Interviewer: The target is a PRC-barrel domain-containing protein from Pseudomonadota, with this sequence: MSDMARENHGDLIASDRVEGTTVYNRQGERLGHISNFMVDKRSGQVRYAVLSFGGFLGMGSDHYPLPWSMLNYDTEKGGYVVDLAKDILDQAPRHLPDERPDYDDAYGRSVFHYYGLIYPW

The starting binder is: MTFEERKQAFLDKLDANNVEAEVDSESSARVWYDLYQDGEQVGFALARSDGELRVFDYDGALQ

The predicted pose of the binder on its target:
């Protein structure tokens, strides 16, 4: 393995390296990882990061779409930090990996409004 | 099954897999658990009275 594959020091990350990147809460605890992100087909703008948790005995495999602006990259951790408290996760929009909804404007408004953000499209 | 019975079944399943649970917060409608394995926190879980059970495994830390 080449050490040159590490990208923690630049302002850019290859899209295939974003997938699998660890996501932490503000307390430094690992929450999960980025499963994928949802990119506007025309503008190329990333609208969402899709957060995934590891499964345990068939439990806990939901995907949580997060507005991209909620994520802050932390170069020392080599991953993203997001402020997701348990009470926020209780009612958060989520879906099974194989039951992904259309990410239309109605769904997007519900996701952004849940996190207290204005849906800009 | 009752909510109490579902909680106990979940705790038994965790114990069978060497996972310890501590109650973080609870109400009549839901319980949040912090999950530990060998003294280290490996995730957390939510059990709701409506039957929902979610496990938030820290990046695949649970076996």
């Amino acid at each position: 393995m080449s050490d040159m594959a590490r990208e923690n020091h630049g302002d850019l990350i290859a899209s295939d390296r974003v997938e699998g990147t660890t996501v932490y809460n503000r307390q430094g605890e690992r929450l999960g990882h980025i499963s994928n992100f949802m990119v506007d087909k025309r503008s190329g703008q990333v609208r969402y990061a899709v957060l995934s948790f590891g499964g345990f005995l068939g439990m806990g495999s939901d995907h949580y779409p997060l507005p991209w602006s909620m994520l802050n990259y932390d170069t020392e951790k080599g991953g993203y930090v997001v402020d997701l408290a348990k009470d926020i996760l209780d009612q958060a929009p989520r879906h099974l990996p194989d039951e992904r909804p259309d990410y239309d404007d109605a769904y997007g408004r519900s996701v952004f409004h849940y996190y207290g953000l204005i849906y800009p499209w | 099954m009752t909510f109490e019975e579902r909680k106990q079944a979940f705790l038994d399943k965790l114990d069978a897999n060497n996972v310890e649970a501590e109650v973080d917060s609870e109400s009549s409608a839901r319980v949040w658990y912090d999950l530990y394995q060998d003294g280290e926190q490996v995730g957390f879980a939510l059990a709701r009275s409506d039957g929902e059970l979610r496990v938030f495994d820290y990046d695949g830390a649970l076996q």

Designer: All structures and binding effects here are computed, and none is measured.

Interviewer: The first trial gives the binder leucine in place of Lys13 and tryptophan in place of Phe56. What happens?

Designer: Predicted binding is about the same, so the starting design remains the template, the one each change builds on. In the first helix, leucine lies against target Leu57 as lysine does. On the fourth strand, tryptophan still meets target Phe53 and Leu89, and trades packing against Tyr64 for a hydrogen bond.

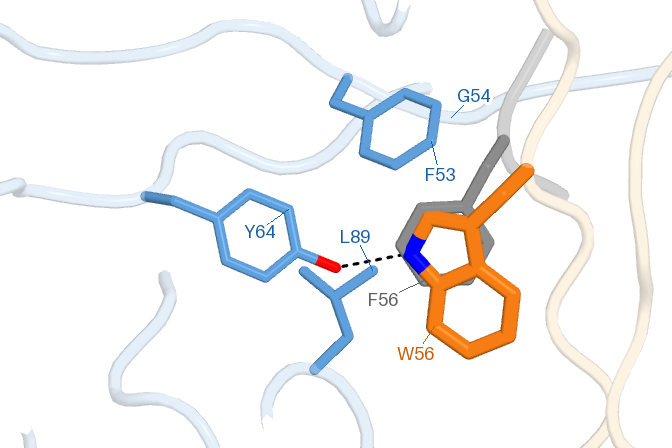
Tryptophan (orange) in place of binder Phe56 (gray), with target Phe53, Gly54, Tyr64 and Leu89 in blue. Each close-up shows one of several predicted models, with close polar atoms joined by dashes; only those that persist from model to model count as bonds in the text.

Interviewer: What about leucine in place of Asp24, with methionine in place of Glu52?

Designer: That design is far less likely to bind, by the model. In the template, these strand residues form salt bridges to target Lys86 and Arg94 respectively. Neither replacement carries a charge, which may explain the loss, but the variant has no reliable bound structure and the two effects cannot be separated.

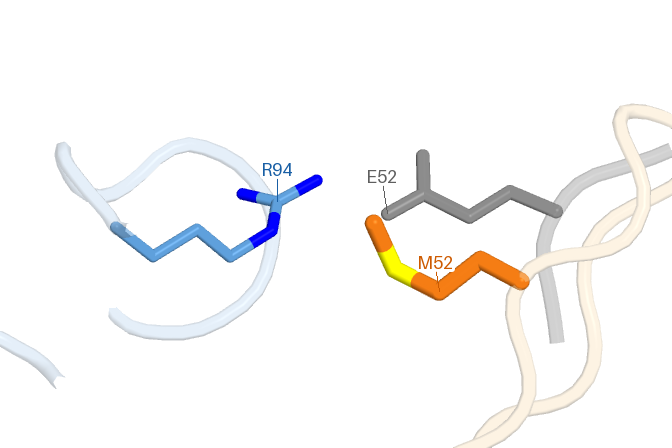
Methionine in place of binder Glu52, with target Arg94.

Interviewer: And serine in place of Arg54?

Designer: Predicted affinity falls. From the fourth strand, arginine forms a salt bridge with target Asp90 and hydrogen bonds to Tyr64 and the backbone of Leu89 and Asp90. Serine is probably too short to sustain that network, though the model cannot place this variant with confidence.

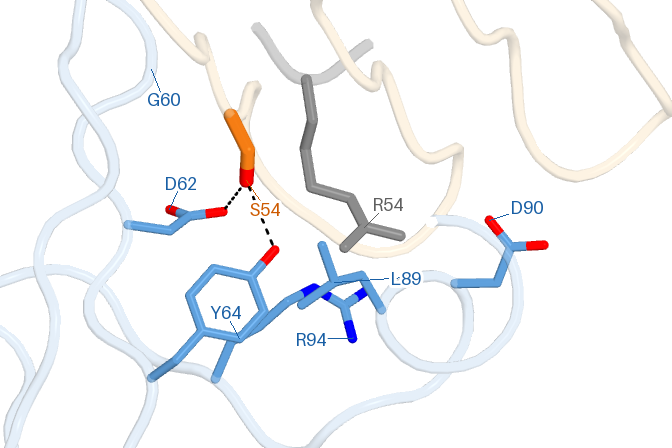
Serine in place of binder Arg54, with target Tyr64, Leu89, Asp90 and Arg94.

Interviewer: How does the binder fare with arginine in place of Lys13 and glutamate in place of Asp59?

Designer: The modelled interaction gets stronger, and this becomes the template. Arginine keeps the contact with target Leu57 and adds a hydrogen bond to its backbone. In the loop, where aspartate only grazes the target, glutamate rests on Gly32, hydrogen bonds to His33 and pairs backbones with target Arg30. Binder Val55 also gains a backbone bond to target Gly55. Longer reach may help at both changed positions.

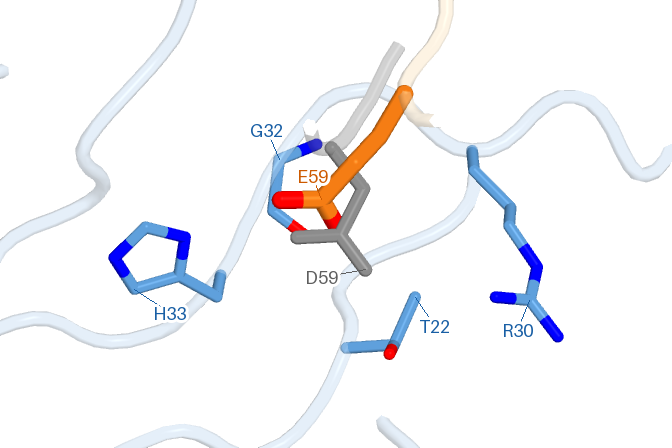
Glutamate in place of binder Asp59, with target Thr22, Arg30, Gly32 and His33.

Interviewer: What does asparagine in place of Tyr58 do?

Designer: Predicted binding is weaker. This loop tyrosine lies across target Glu29, Arg30 and Leu31, whereas asparagine reaches only Arg30. Its new hydrogen bond to that residue's backbone apparently cannot make up for the ring's broad surface.

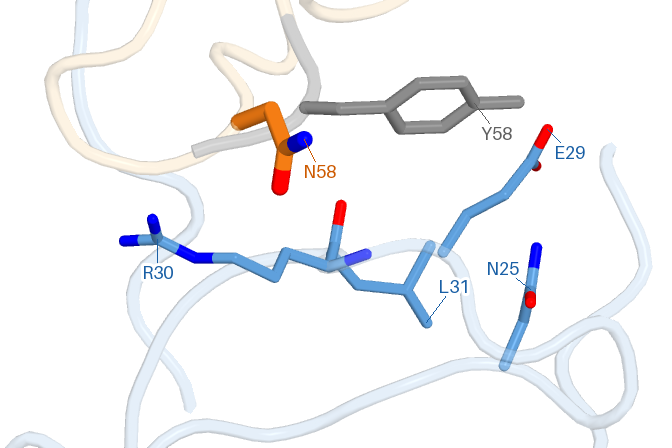
Asparagine in place of binder Tyr58, with target Glu29, Arg30 and Leu31.

Interviewer: And asparagine in place of Arg13?

Designer: The modelled interaction gets weaker. The packing and hydrogen bond with target Leu57 both disappear, and asparagine finds no lasting partner. Lysine, leucine and arginine all touch Leu57, which suggests this position needs a longer or greasier side chain.

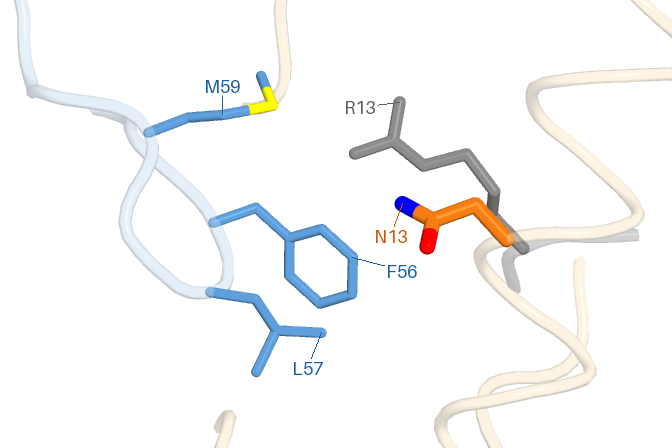
Asparagine in place of binder Arg13, with target Phe56, Leu57 and Met59.

Interviewer: What comes of glutamate in place of Trp32, with tyrosine in place of Leu62?

Designer: Predicted affinity falls sharply, leaving no trustworthy bound structure. In the template, Trp32 on the second strand covers target Lys86 and Asp90, while the loop residue Leu62 touches target Phe56. Swapping a large ring for a negative charge beside Asp90 is plausibly costly, but the tyrosine may contribute too.

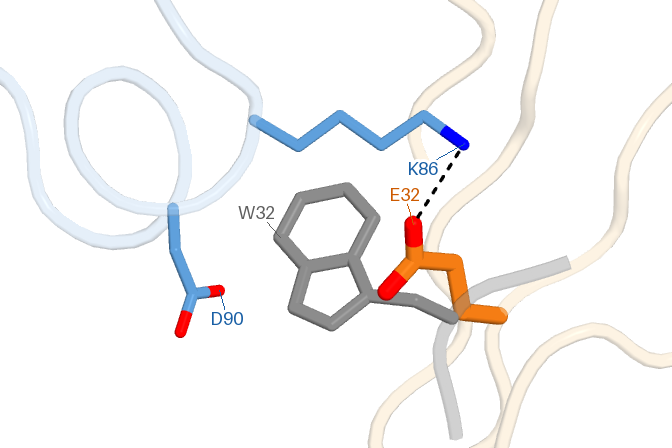
Glutamate in place of binder Trp32, with target Lys86 and Asp90.

Interviewer: How about alanine in place of Asp57?

Designer: Predicted affinity rises, and alanine joins the template. Aspartate on the fourth strand hydrogen bonds to the backbone of target Gly55, while alanine only brushes target Leu31 and the stretch from Phe53 to Phe56. The contacts alone don't explain the gain. Perhaps removing a charge from this largely nonpolar patch is worth more than the bond.

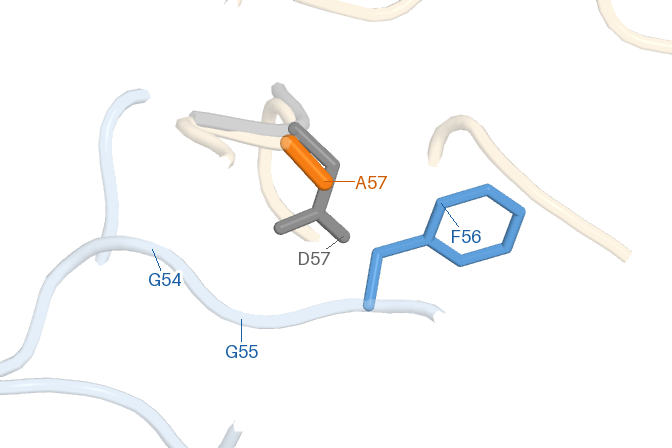
Alanine in place of binder Asp57, with target Gly54, Gly55 and Phe56.

Interviewer: What happens with arginine in place of Glu52 and lysine in place of Leu62?

Designer: By the model, it is less likely to bind. Position 52 exchanges its salt bridge with target Arg94 for a hydrogen bond to Gln91, and binder Arg54 loses its bonds to target Tyr64 and Leu89. Lysine still touches target Phe56, but brings a charge to a greasy surface. Either change could be responsible.

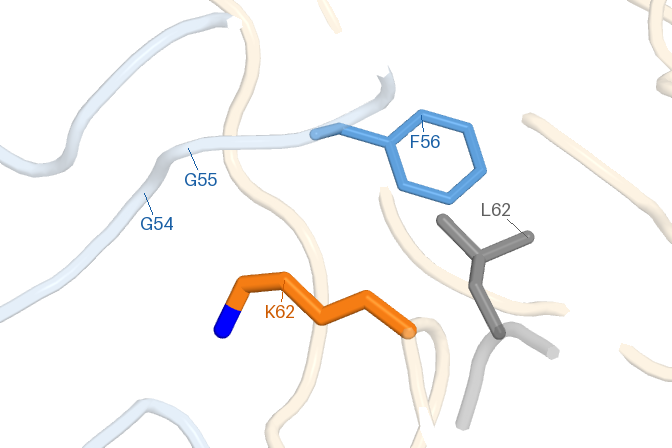
Lysine in place of binder Leu62, with target Gly54, Gly55 and Phe56.

Interviewer: And isoleucine in place of Val55?

Designer: Predicted binding is essentially unchanged, so valine stays. Both residues bond through their backbone to target Gly55 and nestle against Gly55, Phe56 and Met59. Isoleucine also reaches target Leu57, without evident benefit.

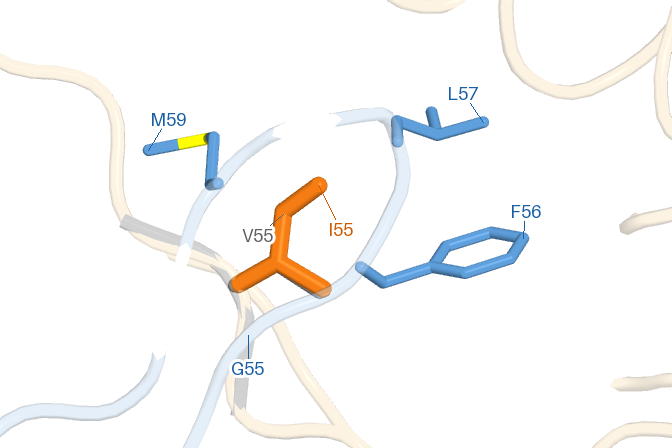
Isoleucine in place of binder Val55, with target Gly55, Phe56, Leu57 and Met59.

Interviewer: What about phenylalanine in place of Ala57?

Designer: The modelled interaction gets much weaker. The ring makes firmer contact with target Phe56 than alanine does, but binder Val19 loses that same partner, and binder Arg13 stops packing against target Leu57. The added bulk seems to displace existing contacts.

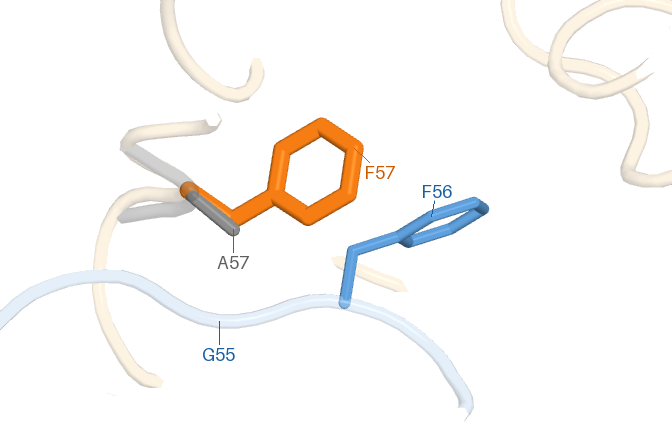
Phenylalanine in place of binder Ala57, with target Gly55 and Phe56.

Interviewer: The next trial has isoleucine in place of Asp24 and alanine in place of Asp34. How does it do?

Designer: Predicted binding is weaker. The two aspartates, on neighboring strands, each form a salt bridge with target Lys86. Isoleucine still touches the lysine and alanine makes no stable contact, so losing the charge pairing is the likely cause.

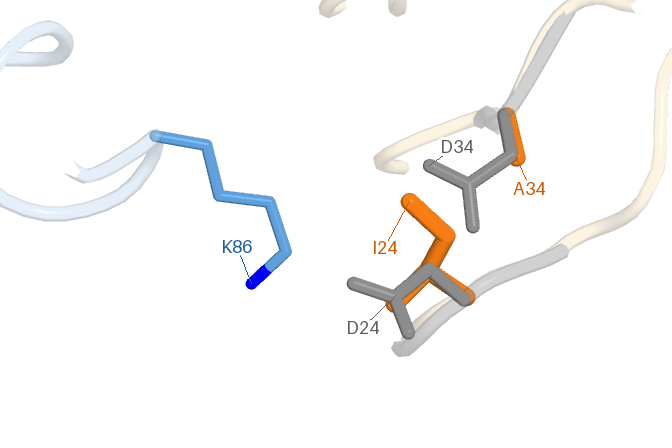
Isoleucine in place of binder Asp24 and alanine in place of binder Asp34, with target Lys86.

Interviewer: And aspartate in place of Asn17, with arginine in place of Glu59?

Designer: There is a large fall in predicted affinity. In the first helix, position 17 keeps target Phe56 but loses Leu57. Arginine gains hydrogen bonds to target Thr22 and the Gly20 backbone while giving up the one to His33. The backbone bond between binder Val55 and target Gly55 also goes. Either the new charge near nonpolar residues or the charge reversal could be at fault.

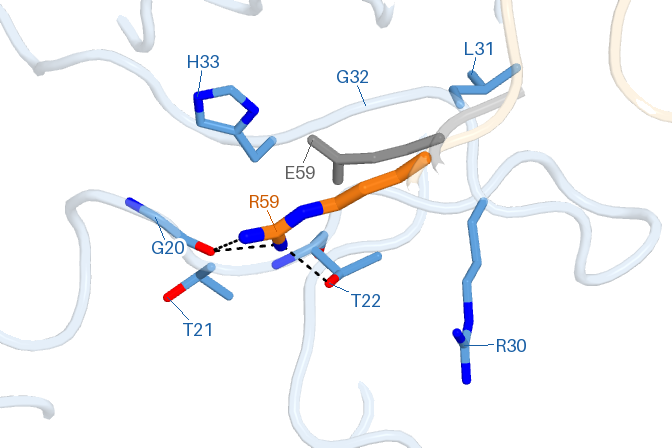
Arginine in place of binder Glu59, with target Gly20, Thr22, Arg30, Gly32 and His33.

Interviewer: What does tyrosine in place of Ala57 do?

Designer: It makes the design far less likely to bind, by the model. Like phenylalanine, it settles against target Phe56 while binder Val19 loses contact there. With alanine outperforming aspartate and both rings, the site appears to suit something small and uncharged.

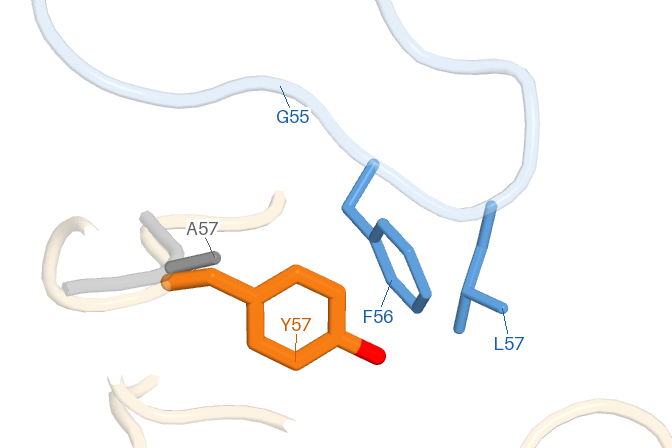
Tyrosine in place of binder Ala57, with target Gly55, Phe56 and Leu57.

Interviewer: How about lysine in place of the binder's Arg30, with isoleucine in place of Leu62?

Designer: Predicted binding is stronger, and both enter the template. Lysine on the second strand preserves the salt bridge to target Asp90, and isoleucine preserves the contact with target Phe56. Binder Leu14 now also reaches target Leu57. The fit may be subtly better, but neither change can be credited alone.

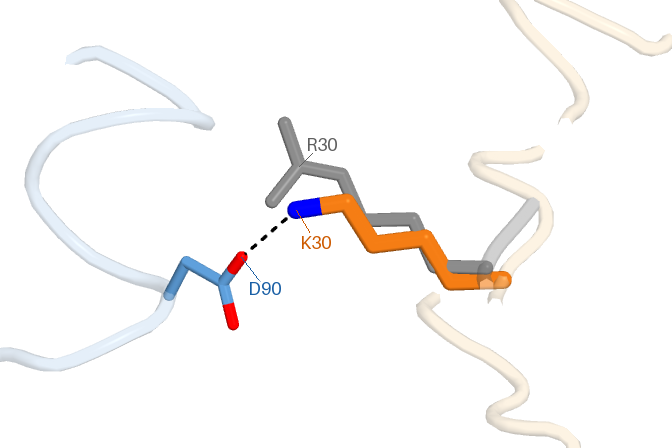
Lysine in place of binder Arg30, with target Asp90.

Interviewer: And tyrosine in place of Arg48?

Designer: Predicted affinity falls steeply. On the third strand, a salt bridge to target Asp90 becomes a hydrogen bond from a neutral side chain. Binder Leu46 gains contact with Asp90, but that apparently cannot replace the positive charge.

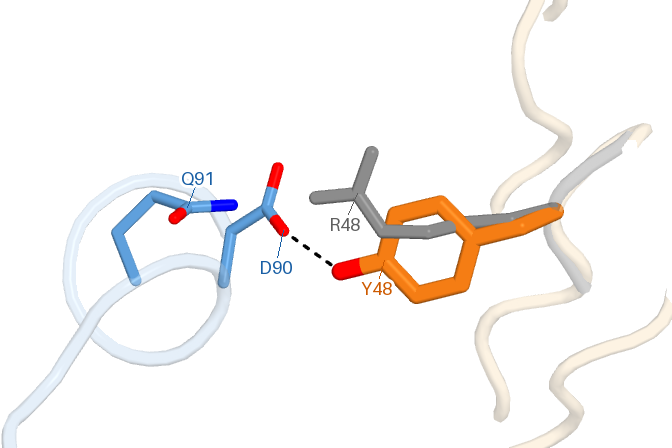
Tyrosine in place of binder Arg48, with target Asp90 and Gln91.

Interviewer: Which design is best overall?

Designer: The template carrying Arg13, Lys30, Ala57, Glu59 and Ile62: MTFEERKQAFLDRLDANNVEAEVDSESSAKVWYDLYQDGEQVGFALARSDGELRVFAYEGAIQ

Its predicted binding is far stronger than the starting design's, and its interface is modelled with confidence.

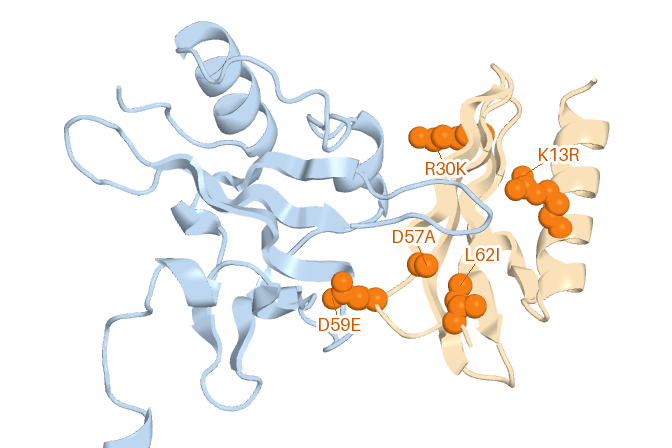
The final complex, with the target pale blue, the binder pale orange and side chains that differ from the start as orange spheres.

Interviewer: So what does this target want from a binder?

Designer: The predictions favor complementary charges around the target's helix: binder Asp24 and Asp34 for target Lys86, binder Lys30, Arg48 and Arg54 for target Asp90, and binder Glu52 for nearby target Arg94. The binder's aromatic Trp32, Phe44 and Phe56 supply packing in the same region.

The target loop bearing Phe56, Leu57 and Met59 is met by nonpolar side chains at binder positions 10, 14, 19, 53, 55 and 62, along with neutral Asn17 and long Arg13. Along target Glu29 to His33, the predictions favor a broad ring at binder position 58 and, less certainly, glutamate at 59.

Binder position 57 does best small and uncharged. What the predictions disfavor is a ring or an acid there, short polar replacements at 13, 54 or 58, and stripping away the salt bridges.